Biochemist: The target is a response regulatory domain-containing protein from unclassified Candidatus Rokubacteria: MAPLVLIVEDIEDNLILIKNLLELADFRVVEARDGREALAQAQAHHPDLILLDMSLPEIDGWTVARTLRQLPDFRSTRIVALTAHAMHGDREKTLEAGCDEFMTKPIDVPSFVPAVTKILEGQRG

The starting design is a 65-residue minibinder: PLPALDALFYRFREAKEAGESKARLEHYKDNFEYYADLLEAKGYDVTESREALEYMKEAIREYPN

Modelled complex:
């Protein structure tokens, strides 16, 4: 069965790019444009991996990650942080919130799907 | 899949208008070219995308930095 990825991104161009890359690689995709929707979609669909923008309106991505990790069903779900800034404190804050990896924006198209695939394979094992 | 090419082209143009680095413009152009090549290999018609790619290459050649 094809992996299911939840994309949490409030900027339409980023969402379109990521969705199309993943779908071309035969991933299944569900979308959320804010943190509240991300929590609802994650619980409704139980995705294999969550691509989570940290700079979400109202409920930020760190809070979303932290909330999901308090739920038993999401203890092992792969959460990959998307951030425009690889600032020092952000990496530590991201890992502390329960994210497994991070990727910087703008994403690198040639390496994006291979990176997502590697993360999923490494955690299924 | 063609909307993702449009998104990359749009981001290229925004970066150019904003005066971002030449390296950032090359990033979007390289990503655009890679994705267009991938779509062509899968049988999509990328003729218009190839024209957009030539525009991006020329714009980079003329870009001051």
């Amino acid at each position: 069965m094809a992996p299911l990825v939840l994309i949490v991104e409030d900027i339409e161009d980023n969402l379109i790019l990521i969705k199309n890359l993943l779908e071309l690689a035969d991933f299944r995709v569900v979308e959320a444009r804010d943190g509240r929707e991300a929590l609802a979609q994650a619980q409704a669909h139980h995705p294999d991996l969550i691509l989570l923008d940290m700079s979400l309106p109202e409920i930020d991505g760190w809070t979303v990650a932290r909330t999901l990790r308090q739920l038993p069903d999401f203890r092992s779900t792969r959460i990959v942080a998307l951030t425009a800034h690889a600032m020092h404190g952000d990496r530590e804050k991201t890992l502390e919130a329960g994210c497994d990896e991070f990727m910087t924006k703008p994403i690198d198209v040639p390496s994006f799907v291979p990176a997502v695939t590697k993360i999923l394979e490494g955690q299924r094992g | 899949p063609l909307p993702a090419l449009d998104a990359l082209f749009y981001r290229f143009r925004e970066a150019k208008e904003a005066g971002e680095s030449k390296a950032r413009l090359e990033h979007y152009k390289d990503n655009f070219e890679y994705y267009a090549d991938l779509l062509e290999a899968k049988g999509y018609d990328v003729t218009e995308s190839r024209e957009a790619l030539e525009y991006m290459k020329e714009a980079i050649r003329e870009y001051p930095n």

Where do they meet?

Structural biologist: Binder helix 1 lies against target Asp13, Leu17 and Asn20. Helix 2 covers the target's Pro106–Ile107 loop and a hydrophobic surface formed by Leu21, Leu24, Val109 and Pro110. Structures and binding effects alike are computed, not measured, and may be mistaken.

Biochemist: With that design as our reference, does mutating binder Ala4 to Glu help or hurt?

Structural biologist: It is predicted to hurt badly. Ala4 nestles against target Leu17 and Asn20, and the mutant cannot be placed reliably. A long, charged side chain probably fits poorly there.

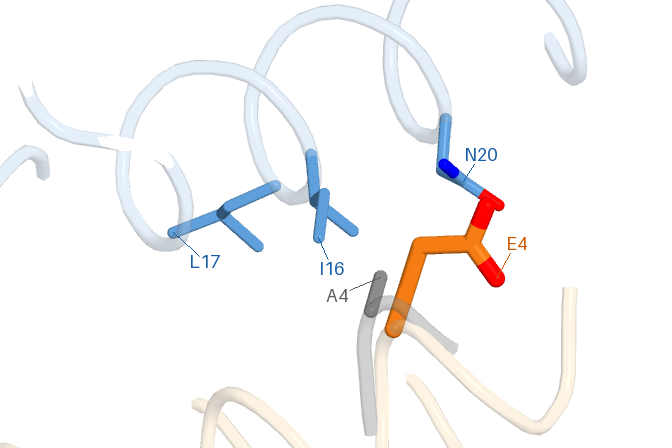
Ala4 to Glu overlaid on the earlier pose, with the old side chain gray, the new one orange, and target Ile16, Leu17 and Asn20 blue. Only one of the repeated predictions is pictured each time, with dashes for its possible hydrogen bonds; only those that persist from model to model count as bonds in the text.

Biochemist: What happens when the binder carries Asn31 to Leu?

Structural biologist: Predicted binding deteriorates sharply, leaving no dependable pose. Asn31 hydrogen-bonds to the backbone of target Ile107 and Val109. Leucine is similar in size but cannot make those bonds, which likely explains the loss.

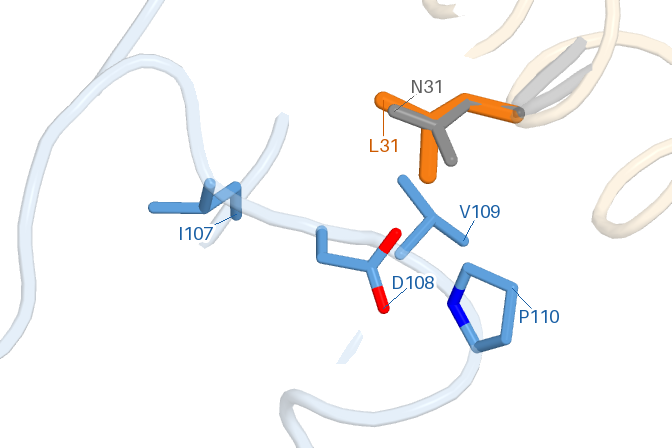
Asn31 to Leu overlaid on the earlier pose, beside target Ile107 and Val109.

Biochemist: His27 to Ala with Leu39 to Tyr would impair recognition. True?

Structural biologist: True, and severely, in the prediction. His27 touches target Pro106 and bonds to the Ile107 backbone, while binder Leu39 rests on target Leu24. The mutant's placement is uncertain, and either mutation could be responsible.

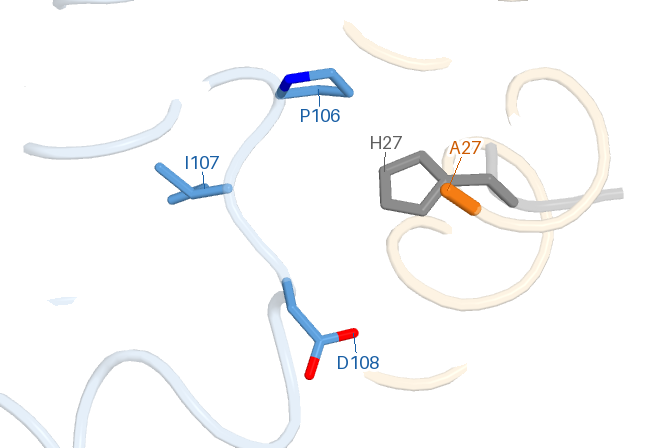
His27 to Ala beside target Pro106, Ile107 and Asp108.

Biochemist: A design with Tyr28 to Arg and Leu39 to Phe binds about as well as the reference. True or false?

Structural biologist: False; it is expected to bind worse. The original residues make nonpolar contacts with target Pro106 and Leu24, respectively. Without a reliable pose, I cannot say what replaces them.

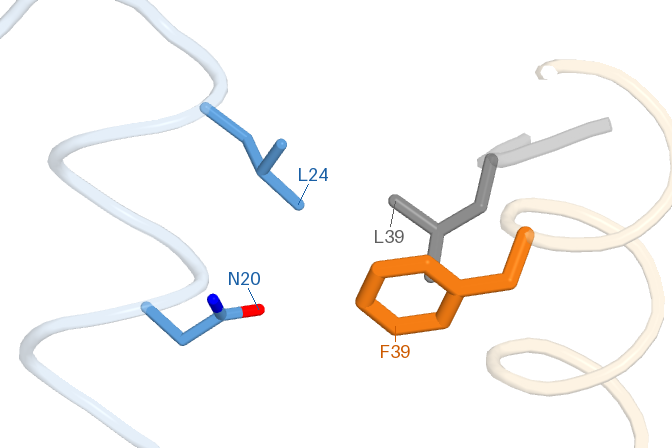
Leu39 to Phe near target Asn20 and Leu24.

Biochemist: Does Leu39 to Phe alone help or hurt?

Structural biologist: It hurts predicted binding greatly, again with no settled pose. A rigid ring may fit against target Leu24 less well than leucine. Arg28 apparently softens the damage in the double mutant, for reasons the contacts don't reveal.

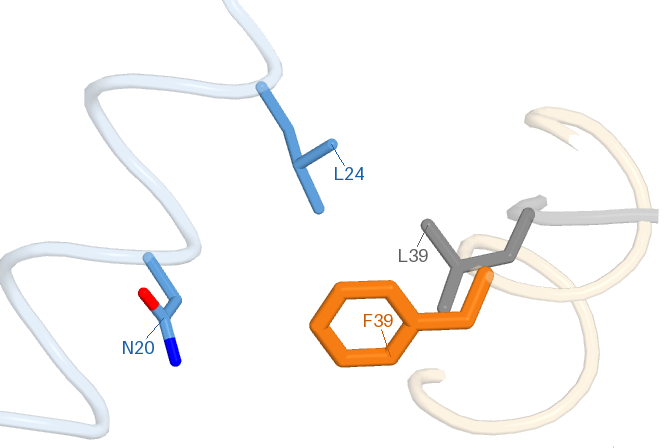
Leu39 to Phe alone, with target Asn20 and Leu24.

Biochemist: What happens to binding with Tyr10 to Asn?

Structural biologist: It is predicted to improve greatly, and this design becomes the reference. Tyr10 merely leans on target Asp13, whereas Asn10 keeps that contact and adds a hydrogen bond. Binder Ala7 also reaches target Ile16. A compact amide probably partners the carboxylate better than a bulky ring does.

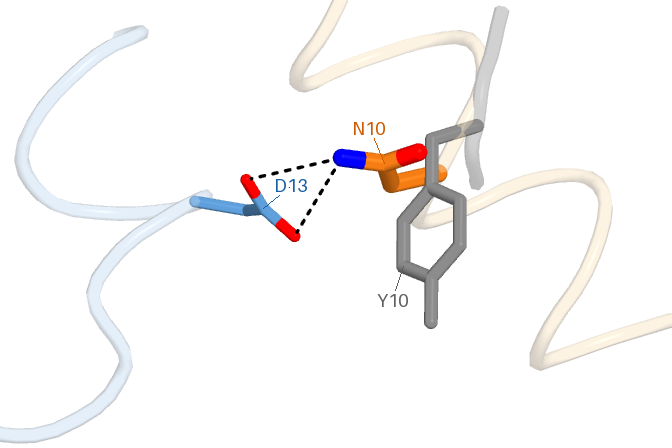
Tyr10 to Asn beside target Asp13.

Biochemist: Ala4 to Leu with Arg24 to Ile would impair recognition. True?

Structural biologist: True; modelled recognition is far poorer, with no convincing pose. Ala4 sits against target Leu17 and Asn20, and binder Arg24 against target Pro106. As with glutamate, position 4 may lack room, though this pair doesn't isolate that effect.

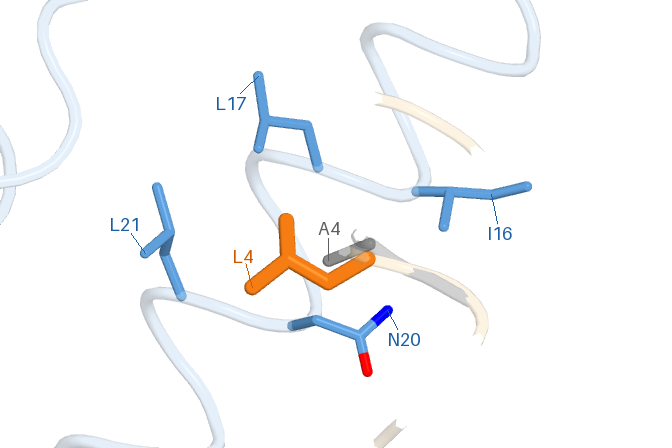
Ala4 to Leu among target Ile16, Leu17, Asn20 and Leu21.

Biochemist: Leu8 to Trp, Glu14 to Met and Lys42 to Ile together leave binding about level. True or false?

Structural biologist: False; computed binding is far worse, and the pose is unresolved. Removing Glu14 should ease repulsion from target Asp13. Any benefit may be outweighed by replacing Leu8, on target Leu17, with a large ring, or Lys42, on target Leu24, with a shorter, branched chain.

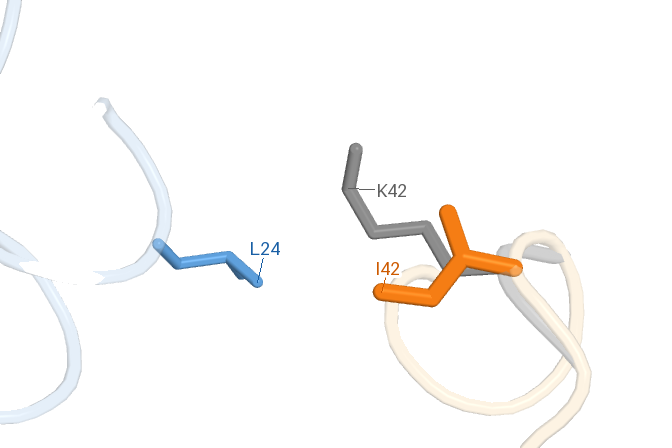
Lys42 to Ile overlaid on the earlier pose, beside target Leu24.

Biochemist: Does Leu2 to Val with Arg11 to Asp help or hurt?

Structural biologist: It hurts, by prediction. Leu2 only grazes target Asn20, but binder Arg11 contacts target Asp13 and hydrogen-bonds to target Asn14. Neither replacement holds a contact, and binder Asn10 loses its packing against target Asp13. Placing another carboxylate near that aspartate is plausibly unfavorable.

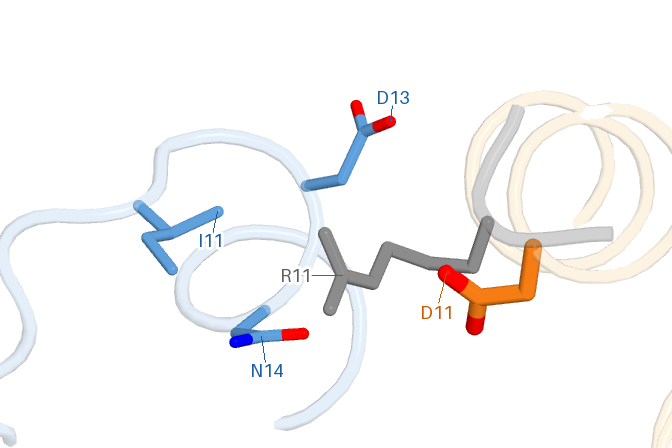
Arg11 to Asp near target Ile11, Asp13 and Asn14.

Biochemist: What happens with Leu2 to Pro?

Structural biologist: Binding is expected to deteriorate. The light touch on target Asn20 disappears, while binder Asn31 gains a bond to the target's Ile107 backbone. Those contacts hardly explain the decline; proline might alter the start of helix 1.

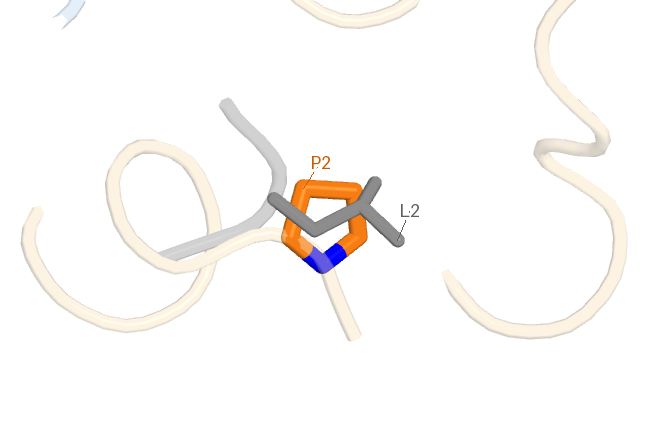
Leu2 to Pro, with no target residue close enough to draw.

Biochemist: Pro3 to Leu, Leu8 to Met and Tyr34 to Ser would impair recognition. True?

Structural biologist: True; the predicted loss is large. Position 3 stays peripheral, Met8 still meets target Leu17, and Ser34 still meets target Val109 and Pro110, though serine offers less nonpolar surface. Elsewhere, binder His27 loses its backbone bond, and Asn10 and Tyr35 lose packing on target Asp13 and Val109. No single mutation can be blamed.

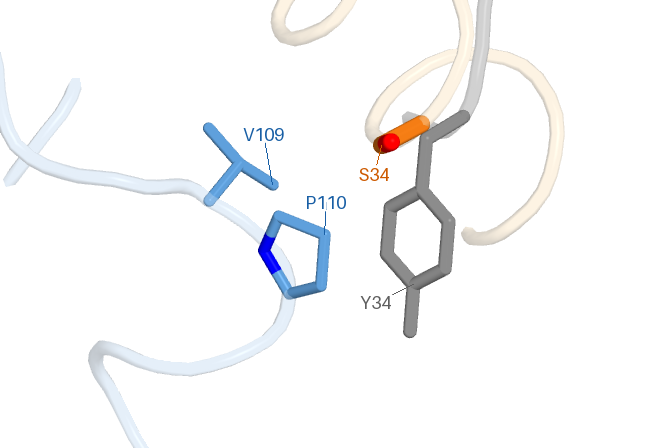
Tyr34 to Ser against target Val109 and Pro110.

Biochemist: Ala7 to Tyr with His27 to Gln roughly matches the reference. True or false?

Structural biologist: False; modelled binding is much weaker. Tyr7 gives up target Ile16 for Leu17 and a hydrogen bond to Asn14, while binder Ala4, Asn10 and Arg11 lose packing, suggesting that the ring displaces helix 1. Gln27 only brushes target Pro106 and lacks histidine's bond to Ile107. New hydrogen bonds from binder Asn31 and Tyr35 apparently don't compensate.

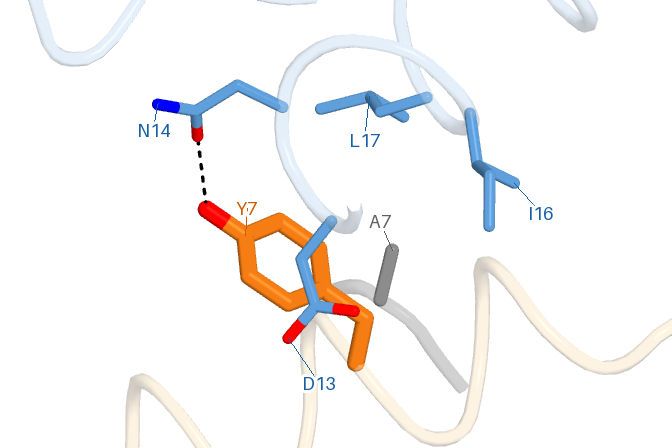
Ala7 to Tyr among target Asp13, Asn14, Ile16 and Leu17.

Biochemist: Does Arg11 to Leu with Ser21 to Pro help or hurt?

Structural biologist: It is predicted to help, and both join Asn10 in the reference. Leu11 stays against target Asp13 but gives up arginine's bond to target Asn14, so that bond appears dispensable. Binder position 21 makes no lasting target contact either way, though proline may stiffen its loop. Either mutation could supply the gain.

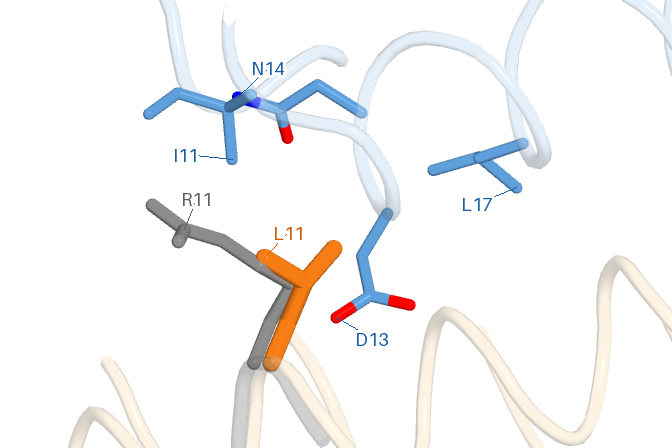
Arg11 to Leu near target Ile11, Asp13, Asn14 and Leu17.

Biochemist: What happens with His27 to Trp and Lys42 to Arg?

Structural biologist: Computed binding deteriorates. Arg42 rests on target Leu24 as lysine does. Trp27 lies against target Pro106 and Asp108 but loses the bond to the Ile107 backbone, which seems the likelier cost.

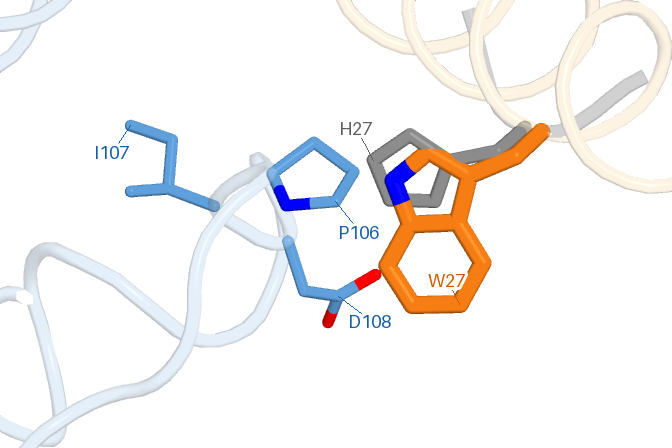
His27 to Trp beside target Pro106, Ile107 and Asp108.

Biochemist: Glu14 to Lys, Tyr34 to Trp and Glu54 to Ala would impair recognition. True?

Structural biologist: Not true; predicted recognition improves, and all three enter the reference. Lys14 turns a like-charge encounter with target Asp13 into a salt bridge. Trp34 keeps the contacts with target Val109 and Pro110 using a broader ring, and binder Leu8 now reaches Val109 too. Position 54, on helix 3, stays off the interface. The charge reversal is an appealing explanation, but it isn't isolated.

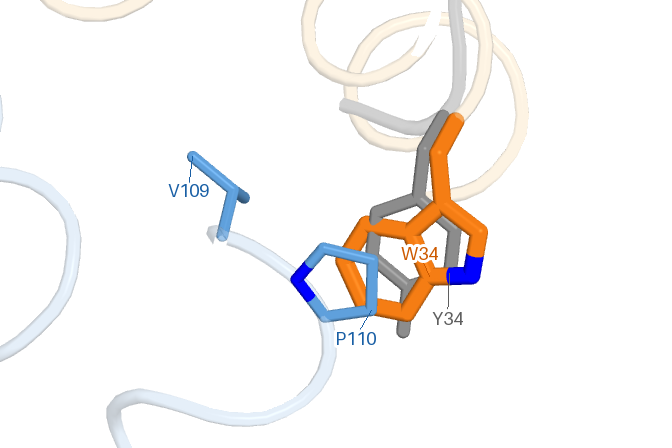
Tyr34 to Trp against target Val109 and Pro110.

Biochemist: Arg24 to Gly with Asn31 to Tyr binds about as well as the reference. True or false?

Structural biologist: False; it is expected to bind far worse. Gly24 lets go of target Pro106. Tyr31 spreads over target Asp108, Val109 and Pro110 but forfeits the bond to the Val109 backbone, and binder His27 loses its hold on the loop. Extra bulk seems a poor substitute for those anchors.

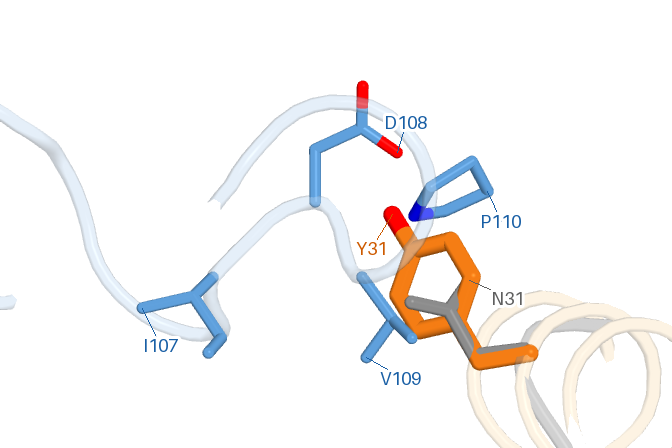
Asn31 to Tyr beside target Ile107, Asp108, Val109 and Pro110.

Biochemist: Do Pro3 to Glu, Ala7 to Pro and Arg24 to Glu help or hurt?

Structural biologist: They hurt predicted binding severely. Position 3 remains marginal, and Pro7 retains alanine's contacts with target Asp13, Ile16 and Leu17, but Glu24 leaves target Pro106. Binder Ala4 and Tyr35 also lose target Leu17 and Val109, respectively. A proline distorting helix 1 and the lost loop contact could both contribute.

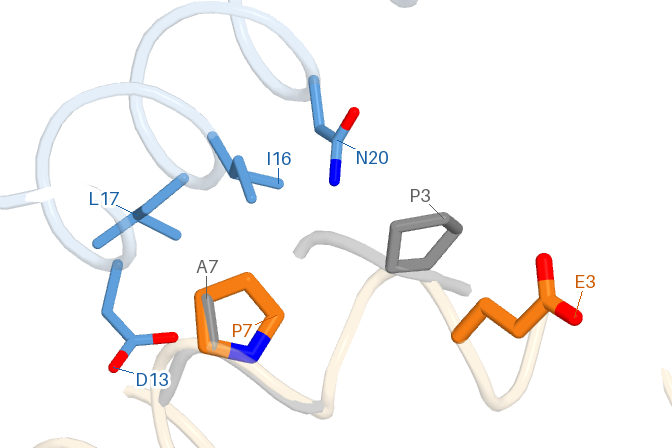
Ala7 to Pro and Pro3 to Glu near target Asp13, Ile16, Leu17 and Asn20.

Biochemist: Which design comes out best overall?

Structural biologist: The one carrying Tyr10 to Asn, Arg11 to Leu, Glu14 to Lys, Ser21 to Pro, Tyr34 to Trp and Glu54 to Ala. Its interface is confidently modelled, and it is predicted to bind far better than the start. Its sequence is: PLPALDALFNLFRKAKEAGEPKARLEHYKDNFEWYADLLEAKGYDVTESREALAYMKEAIREYPN

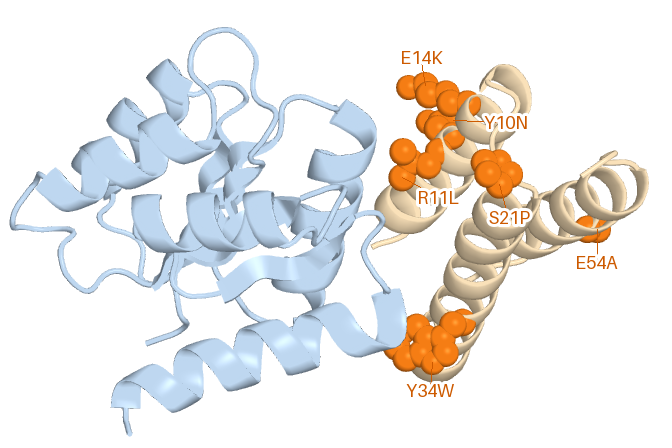
The final complex, with the target pale blue, the binder pale orange and the side chains that differ from the start as orange spheres.

Biochemist: So what does this target want from a binder?

Structural biologist: Around target Asp13, the predictions favor a compact hydrogen-bond donor, Asn10, the only gain traced to a single mutation. Leu11 and positively charged Lys14 belong to favored combinations, whereas acidic residues there look unhelpful. Along target Ile16, Leu17 and Asn20, they favor keeping binder Ala4 and Ala7 small, with Leu8 alongside.

On helix 2, they favor His27 and Asn31 bonding to the target backbone, with Arg24 and Tyr28 against target Pro106. Aromatic Trp34 and Tyr35 cover the hydrophobic surface, and Lys42 meets target Leu24. They argue against rings at binder position 39, new prolines in helix 1, and trading hydrogen bonds to the target backbone for bulk.